# Reading a nanobody interface with a DUF4232 protein

We began with a nanobody lying across the strands and adjoining loops of a DUF4232 domain-containing protein from Nocardiopsaceae.

Target: MAAPEQPEDACRPQDVVATVEVDRTDYPAGVSPRITVTVVNTGAQTCTVDVSPESMELRITSGDDRIFSTADCVEGQSRDREQLHRGVPVTRTVEWDRTRSWTDCRDADVAARSGTYVATLHSDYDEGAEQQVFRLN

Starting nanobody: QVQLQESGGGLVQPGGSLRLSCAASGFTSTSYVDSWVRQAPGEGREWVSTIISRRGSTYYADSVKGRFTIARDNVKNTLYLLMDSLKSDDTAVYYCARFGIFEGGKRYWGQGTQVTVSS

Computed backbone of the complex, before any changes:
Amino acid sequence: MAAPEQPEDACRPQDVVATVEVDRTDYPAGVSPRITVTVVNTGAQTCTVDVSPESMELRITSGDDRIFSTADCVEGQSRDREQLHRGVPVTRTVEWDRTRSWTDCRDADVAARSGTYVATLHSDYDEGAEQQVFRLN
Amino acid sequence: QVQLQESGGGLVQPGGSLRLSCAASGFTSTSYVDSWVRQAPGEGREWVSTIISRRGSTYYADSVKGRFTIARDNVKNTLYLLMDSLKSDDTAVYYCARFGIFEGGKRYWGQGTQVTVSS
């Protein structure tokens, strides 16, 4: 992998730390989870990452059931490029409305049930990222 | 109302050691990314080290790896930078910075503490 030489060059995966956090571990009925992805450049050079939902996918599961993904039904090339200065975090927050999403983009408004859920970050930069467990009531 | 206050800087000989402290007060969140950044005279700010509070993961600029250690005491709400094997190139004002993960990326800065490495 080529090291970045200019700020607009892509960050190497090994130079980026990505994490996911939830703002509560227990959500009352009607309260939407806020889930924040944070990326930090630990490399020598300012470089660019794509923090779009397709590139930095947040997935919510309950047991074996896939409930929601930020990558579901994204049209075309929806890029969100950010220059990462060394050590300066960039964040993106998703407010999940507790509604299931579908890969086939069906028009079904299905609420997530009460229970235990796991938020997981899937990206080229998610080595070591911890899953985040939370409950819906 | 929130404040970061650095201390522990001073004059030290090459090869010496210092421990910088950054006391945090007035913060209500528990999820932060904390960093040390330094600025030598006439130069831009240079990132030194970062700790992610939930994971305890630590990251260092190449110029300080193996010599500096970042640490955090959550009971005292204090960030530390333990600096060993100091070189003249480490002379700078050292700032602590705190990034609030759930505060829309808001950054907080301290006032800085001077470190001078000179024989």

From CDR1, S31 hydrogen-bonded to target E21, and V33 rested on target P89. In CDR2, R54 formed a salt bridge with that same glutamate, while I52, R55 and Y59 lay around target V17 and T19. CDR3 contributed F99, I101, F102 and R107, and framework W47 covered target T42, R86 and G87.

Every structure and binding change here came from a computational model, not from measurement. Each variant was made from the best nanobody so far, which we will call the parent.

## I to V at position 101

Let's start in CDR3, where I101 lay against target E21 and T36. Shortening it gave a large predicted gain, and the variant became the parent. Valine touched the same residues, so the contacts alone did not explain the gain.

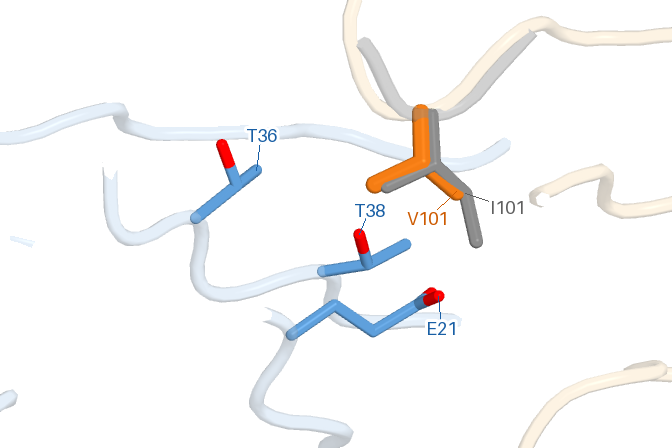
I to V at position 101, with the old side chain gray, the new one orange, and target E21, T36 and T38 blue. Dashes in these pictures mark polar contacts in a single prediction; the text follows the consensus of the predictions, so the two can differ.

## F to V at position 102

Next door, the parent's F102 spread over target E21, V22, D23, R34 and T36. With valine, the variant scored far below the parent. The model could not place it reliably, perhaps because valine was too small to span that patch.

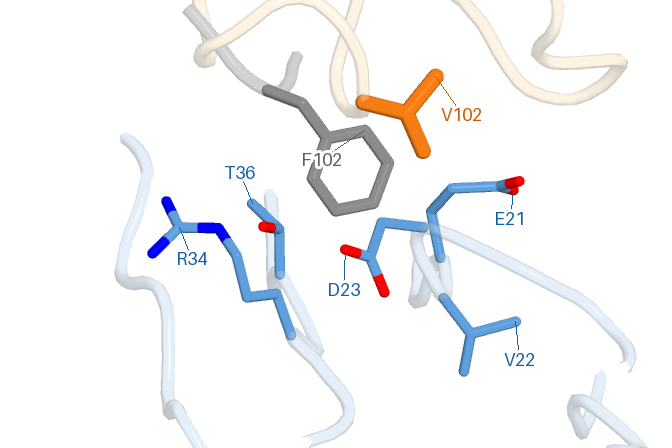
F to V at position 102, beside target E21, V22, D23, R34 and T36.

## S to N at position 31

In CDR1, S31 made a hydrogen bond to target E21. Asparagine was predicted to be very damaging, and no dependable binding arrangement emerged. Its amide can also form hydrogen bonds, but may have been too bulky here.

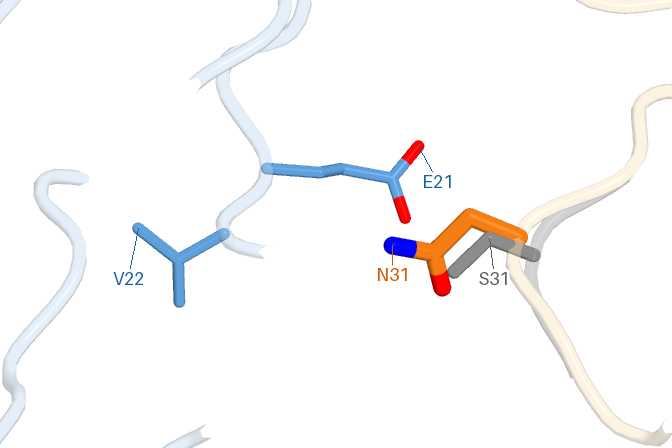
S to N at position 31, laid onto the parent's pose near target E21 and V22.

## R to V at position 107

Back in CDR3, R107 leaned on V88 in a target loop. Valine sharply reduced predicted binding and left the nanobody's placement uncertain. A short, branched side chain probably could not stand in for arginine's long reach.

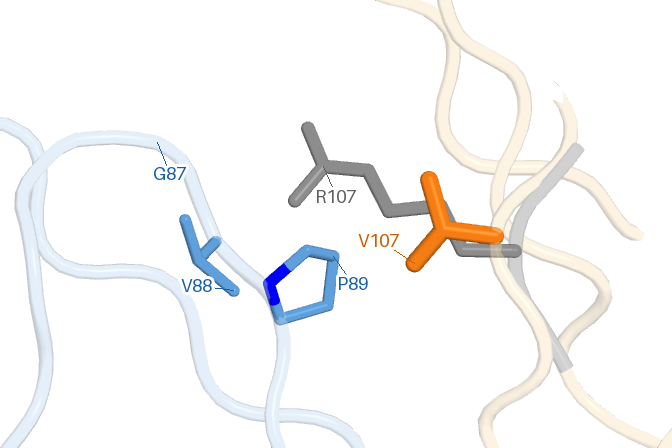
R to V at position 107, near target G87, V88 and P89.

## R to S at position 55

In CDR2, R55 touched target V17, T19 and G128 and hydrogen-bonded to the backbone of target A18. Serine was computed to be highly unfavorable. No convincing complex resulted, suggesting that this parent depended on the arginine or accommodated serine poorly.

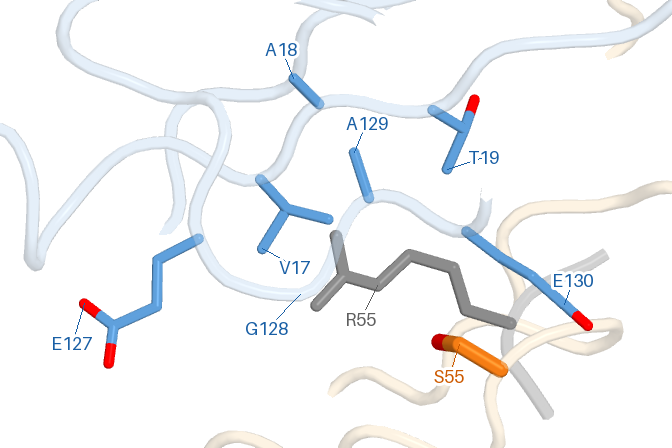
R to S at position 55, among target V17, A18, T19 and E127 through E130.

## S to G at position 53

Nearby, S53 had no lasting contact with the target. Glycine improved predicted binding, and the edit was carried forward.

G53 only grazed target E21, but look at its neighbour: binder R54 gained a hydrogen bond from its own backbone to that glutamate, and another to the backbone of target V22. Meanwhile, binder R55 let go of target A18 and T19, and binder V101 of target E21. Glycine's flexibility may have let CDR2 settle differently against the strand.

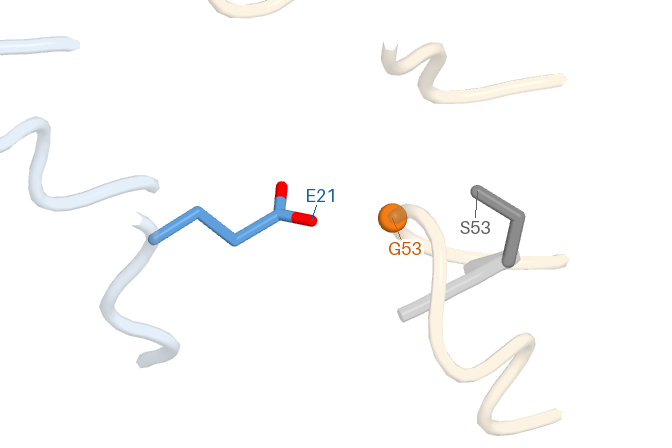
S to G at position 53, beside target E21.

## R to G at position 55

In the new parent, R55 formed a salt bridge with target E130 and hydrogen-bonded to the backbone of target G128. Glycine left predicted binding essentially unchanged, and the parent was retained.

G55 made no persistent contact. Why was that tolerated when serine had not been? Possibly R54's added bonds now secured the binder loop, but both parent and substitution differed, so we cannot separate their effects.

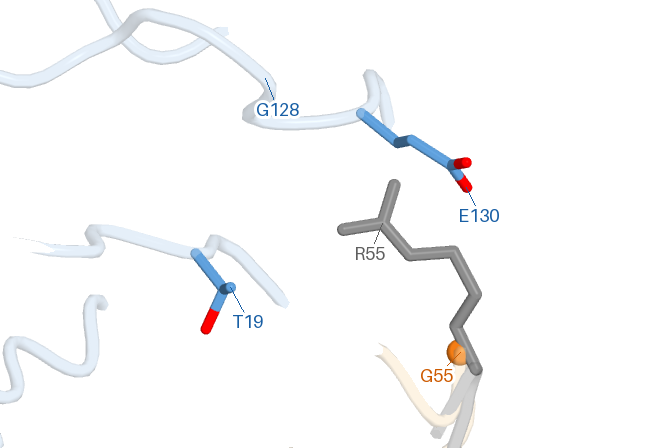
R to G at position 55, near target T19, G128 and E130.

## S to D at position 31

Binder S31 still held its hydrogen bond to target E21. Aspartate brought a large predicted loss, with no trustworthy pose. Repulsion from the glutamate was plausible, although neutral asparagine had also fared badly, pointing to a need for serine's compact hydroxyl.

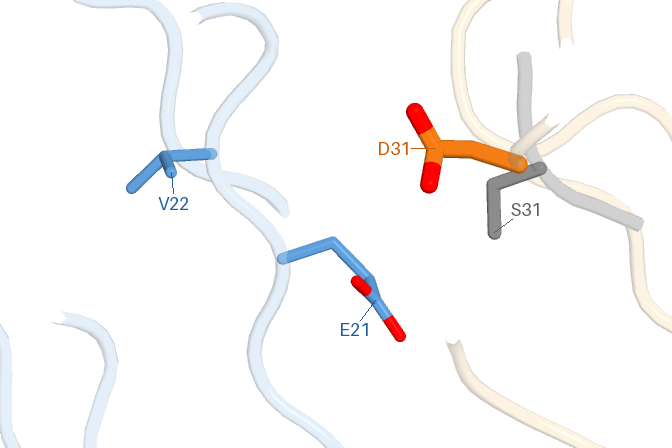
S to D at position 31, beside target E21 and V22.

## R to K at position 55 and F to L at position 99

These edits came together. R55 had engaged target G128 and E130, while F99 in CDR3 had covered target P89 and T91. The pair was predicted to be advantageous, and both edits entered the parent.

K55 kept the salt bridge to target E130, and L99 stayed on target P89. Elsewhere, the backbone of V101 gained a hydrogen bond to target T36, and F102 gained packing against target R34, while I52 and R107 lost touch with target V17 and V88, respectively. CDR3 may have seated more closely, but neither edit could be credited alone.

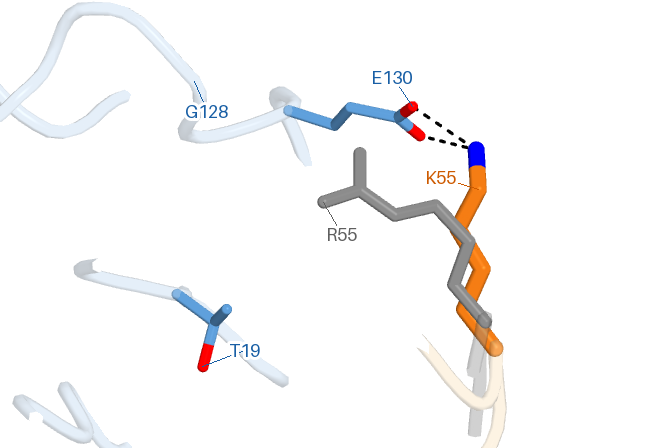
R to K at position 55, near target T19, G128 and E130.

## F to L at position 102

By now, F102 covered target E21, V22, D23, R34 and T36, with its backbone hydrogen-bonded to that arginine. The leucine variant scored far below the parent and could not be positioned with confidence. Together with valine, this suggested that the patch needed a broad, flat ring and that hydrophobicity was not enough.

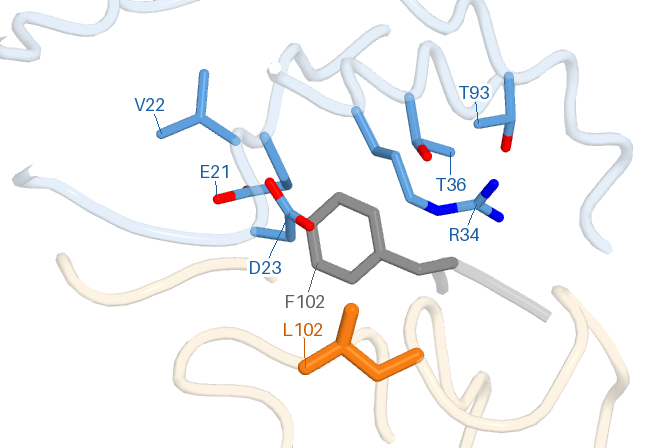
F to L at position 102, among target E21, V22, D23, R34, T36 and T93.

## L to I at position 99

Binder L99 sat against target P89. Its isomer was predicted to be tolerated, without a clear gain, so leucine stayed. Isoleucine kept the proline contact, although binder R107 lost its own. The site apparently accepted either branching pattern.

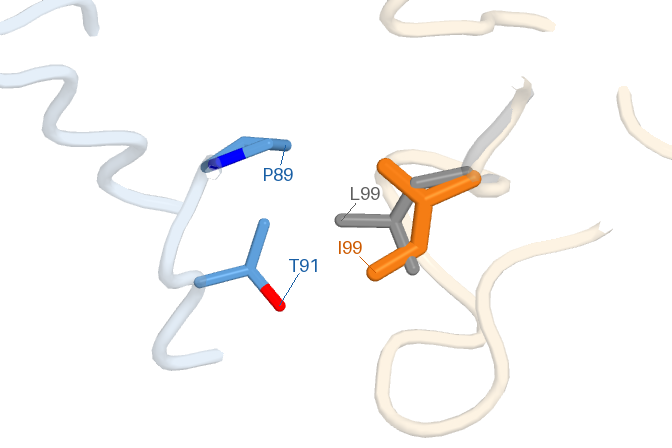
L to I at position 99, beside target P89 and T91.

## V to H at position 101

Binder V101 met target T36 through both packing and a backbone hydrogen bond. Histidine was computed to be strongly unfavorable, and the model found no reliable fit. Since valine had also scored above isoleucine, limited room was a reasonable inference.

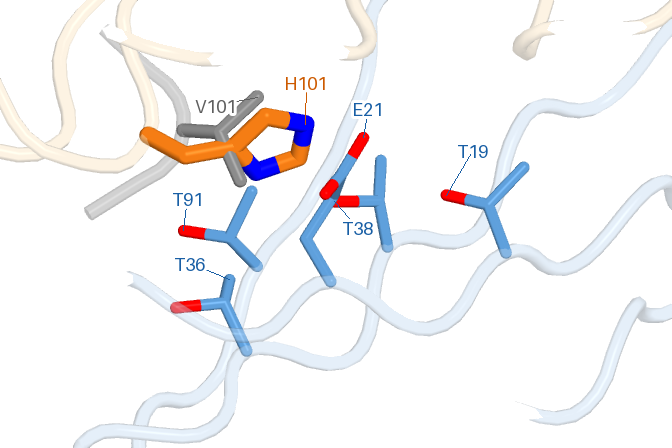
V to H at position 101, near target T19, E21, T36, T38 and T91.

## V to L at position 33

From CDR1, V33 rested on target P89. Leucine reduced predicted binding and was not kept. It still touched the proline, so the contacts offered no clear explanation, though the longer side chain may have fitted less comfortably.

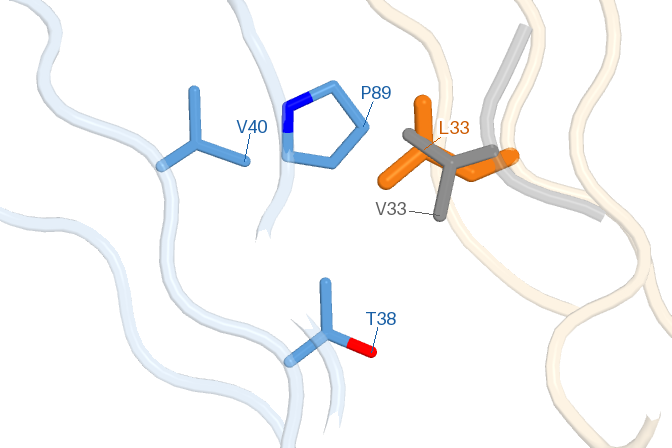
V to L at position 33, near target T38, V40 and P89.

## R to G at position 107

In this parent, R107 hydrogen-bonded to the backbone of target G87 and lay along target P89. Glycine gave a predicted loss. It had no stable hold on the target, and binder V101 lost its hydrogen bond to target T36, suggesting that arginine helped position the rest of CDR3.

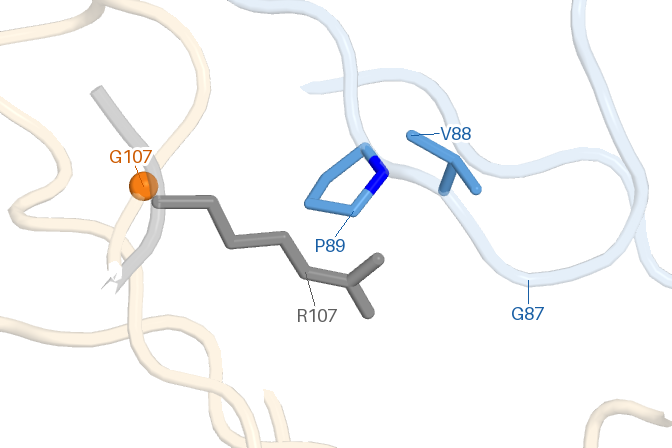
R to G at position 107, beside target G87, V88 and P89.

## R to N at position 107

Asparagine then replaced that same arginine, which had contacted target G87 and P89. Predicted binding was greatly reduced.

N107 still touched the proline, and I52 and L99 picked up target V17 and T91, respectively. But the bond to target G87 disappeared, as did backbone hydrogen bonds from binder R54, V101 and F102. The nanobody may have shifted as a whole, which could explain why asparagine cost more than glycine.

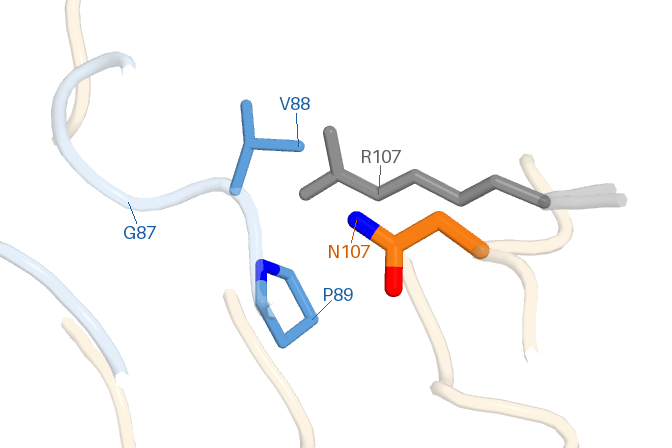
R to N at position 107, beside target G87, V88 and P89.

## The final design and what the predictions favored

The best design overall combined S to G at position 53, R to K at position 55, F to L at position 99 and I to V at position 101. It scored far above the start, with a confidently predicted interface.

Final nanobody: QVQLQESGGGLVQPGGSLRLSCAASGFTSTSYVDSWVRQAPGEGREWVSTIIGRKGSTYYADSVKGRFTIARDNVKNTLYLLMDSLKSDDTAVYYCARLGVFEGGKRYWGQGTQVTVSS

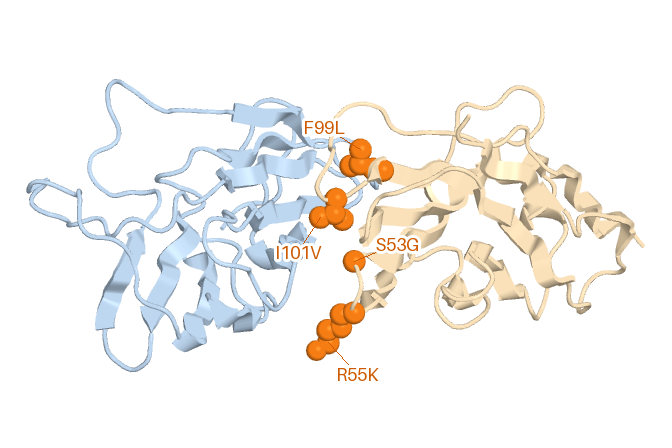
The final complex, with the target pale blue, the binder pale orange and side chains that differ from the start as orange spheres.

So what did this target want from a binder? Around target E21, the predictions favored a small hydroxyl at binder position 31 and glycine at 53, beside the salt-bridging R54. Over target T36 and its neighbours, they favored compact valine at 101 and an aromatic ring at 102. At the target loop containing P89, they favored valine at 33, leucine or isoleucine at 99, and arginine at 107.

Lysine at 55 paired with target E130, although the glycine variant suggested that this charge was dispensable once G53 was present. Binder W47, I52, R54 and Y59 also formed part of the interface, but were never varied.

The edits to avoid, according to the predictions, were enlarging positions 31, 33 or 101, replacing the ring at 102 with an aliphatic side chain, shortening R107 and, at least alongside S53, putting serine at 55.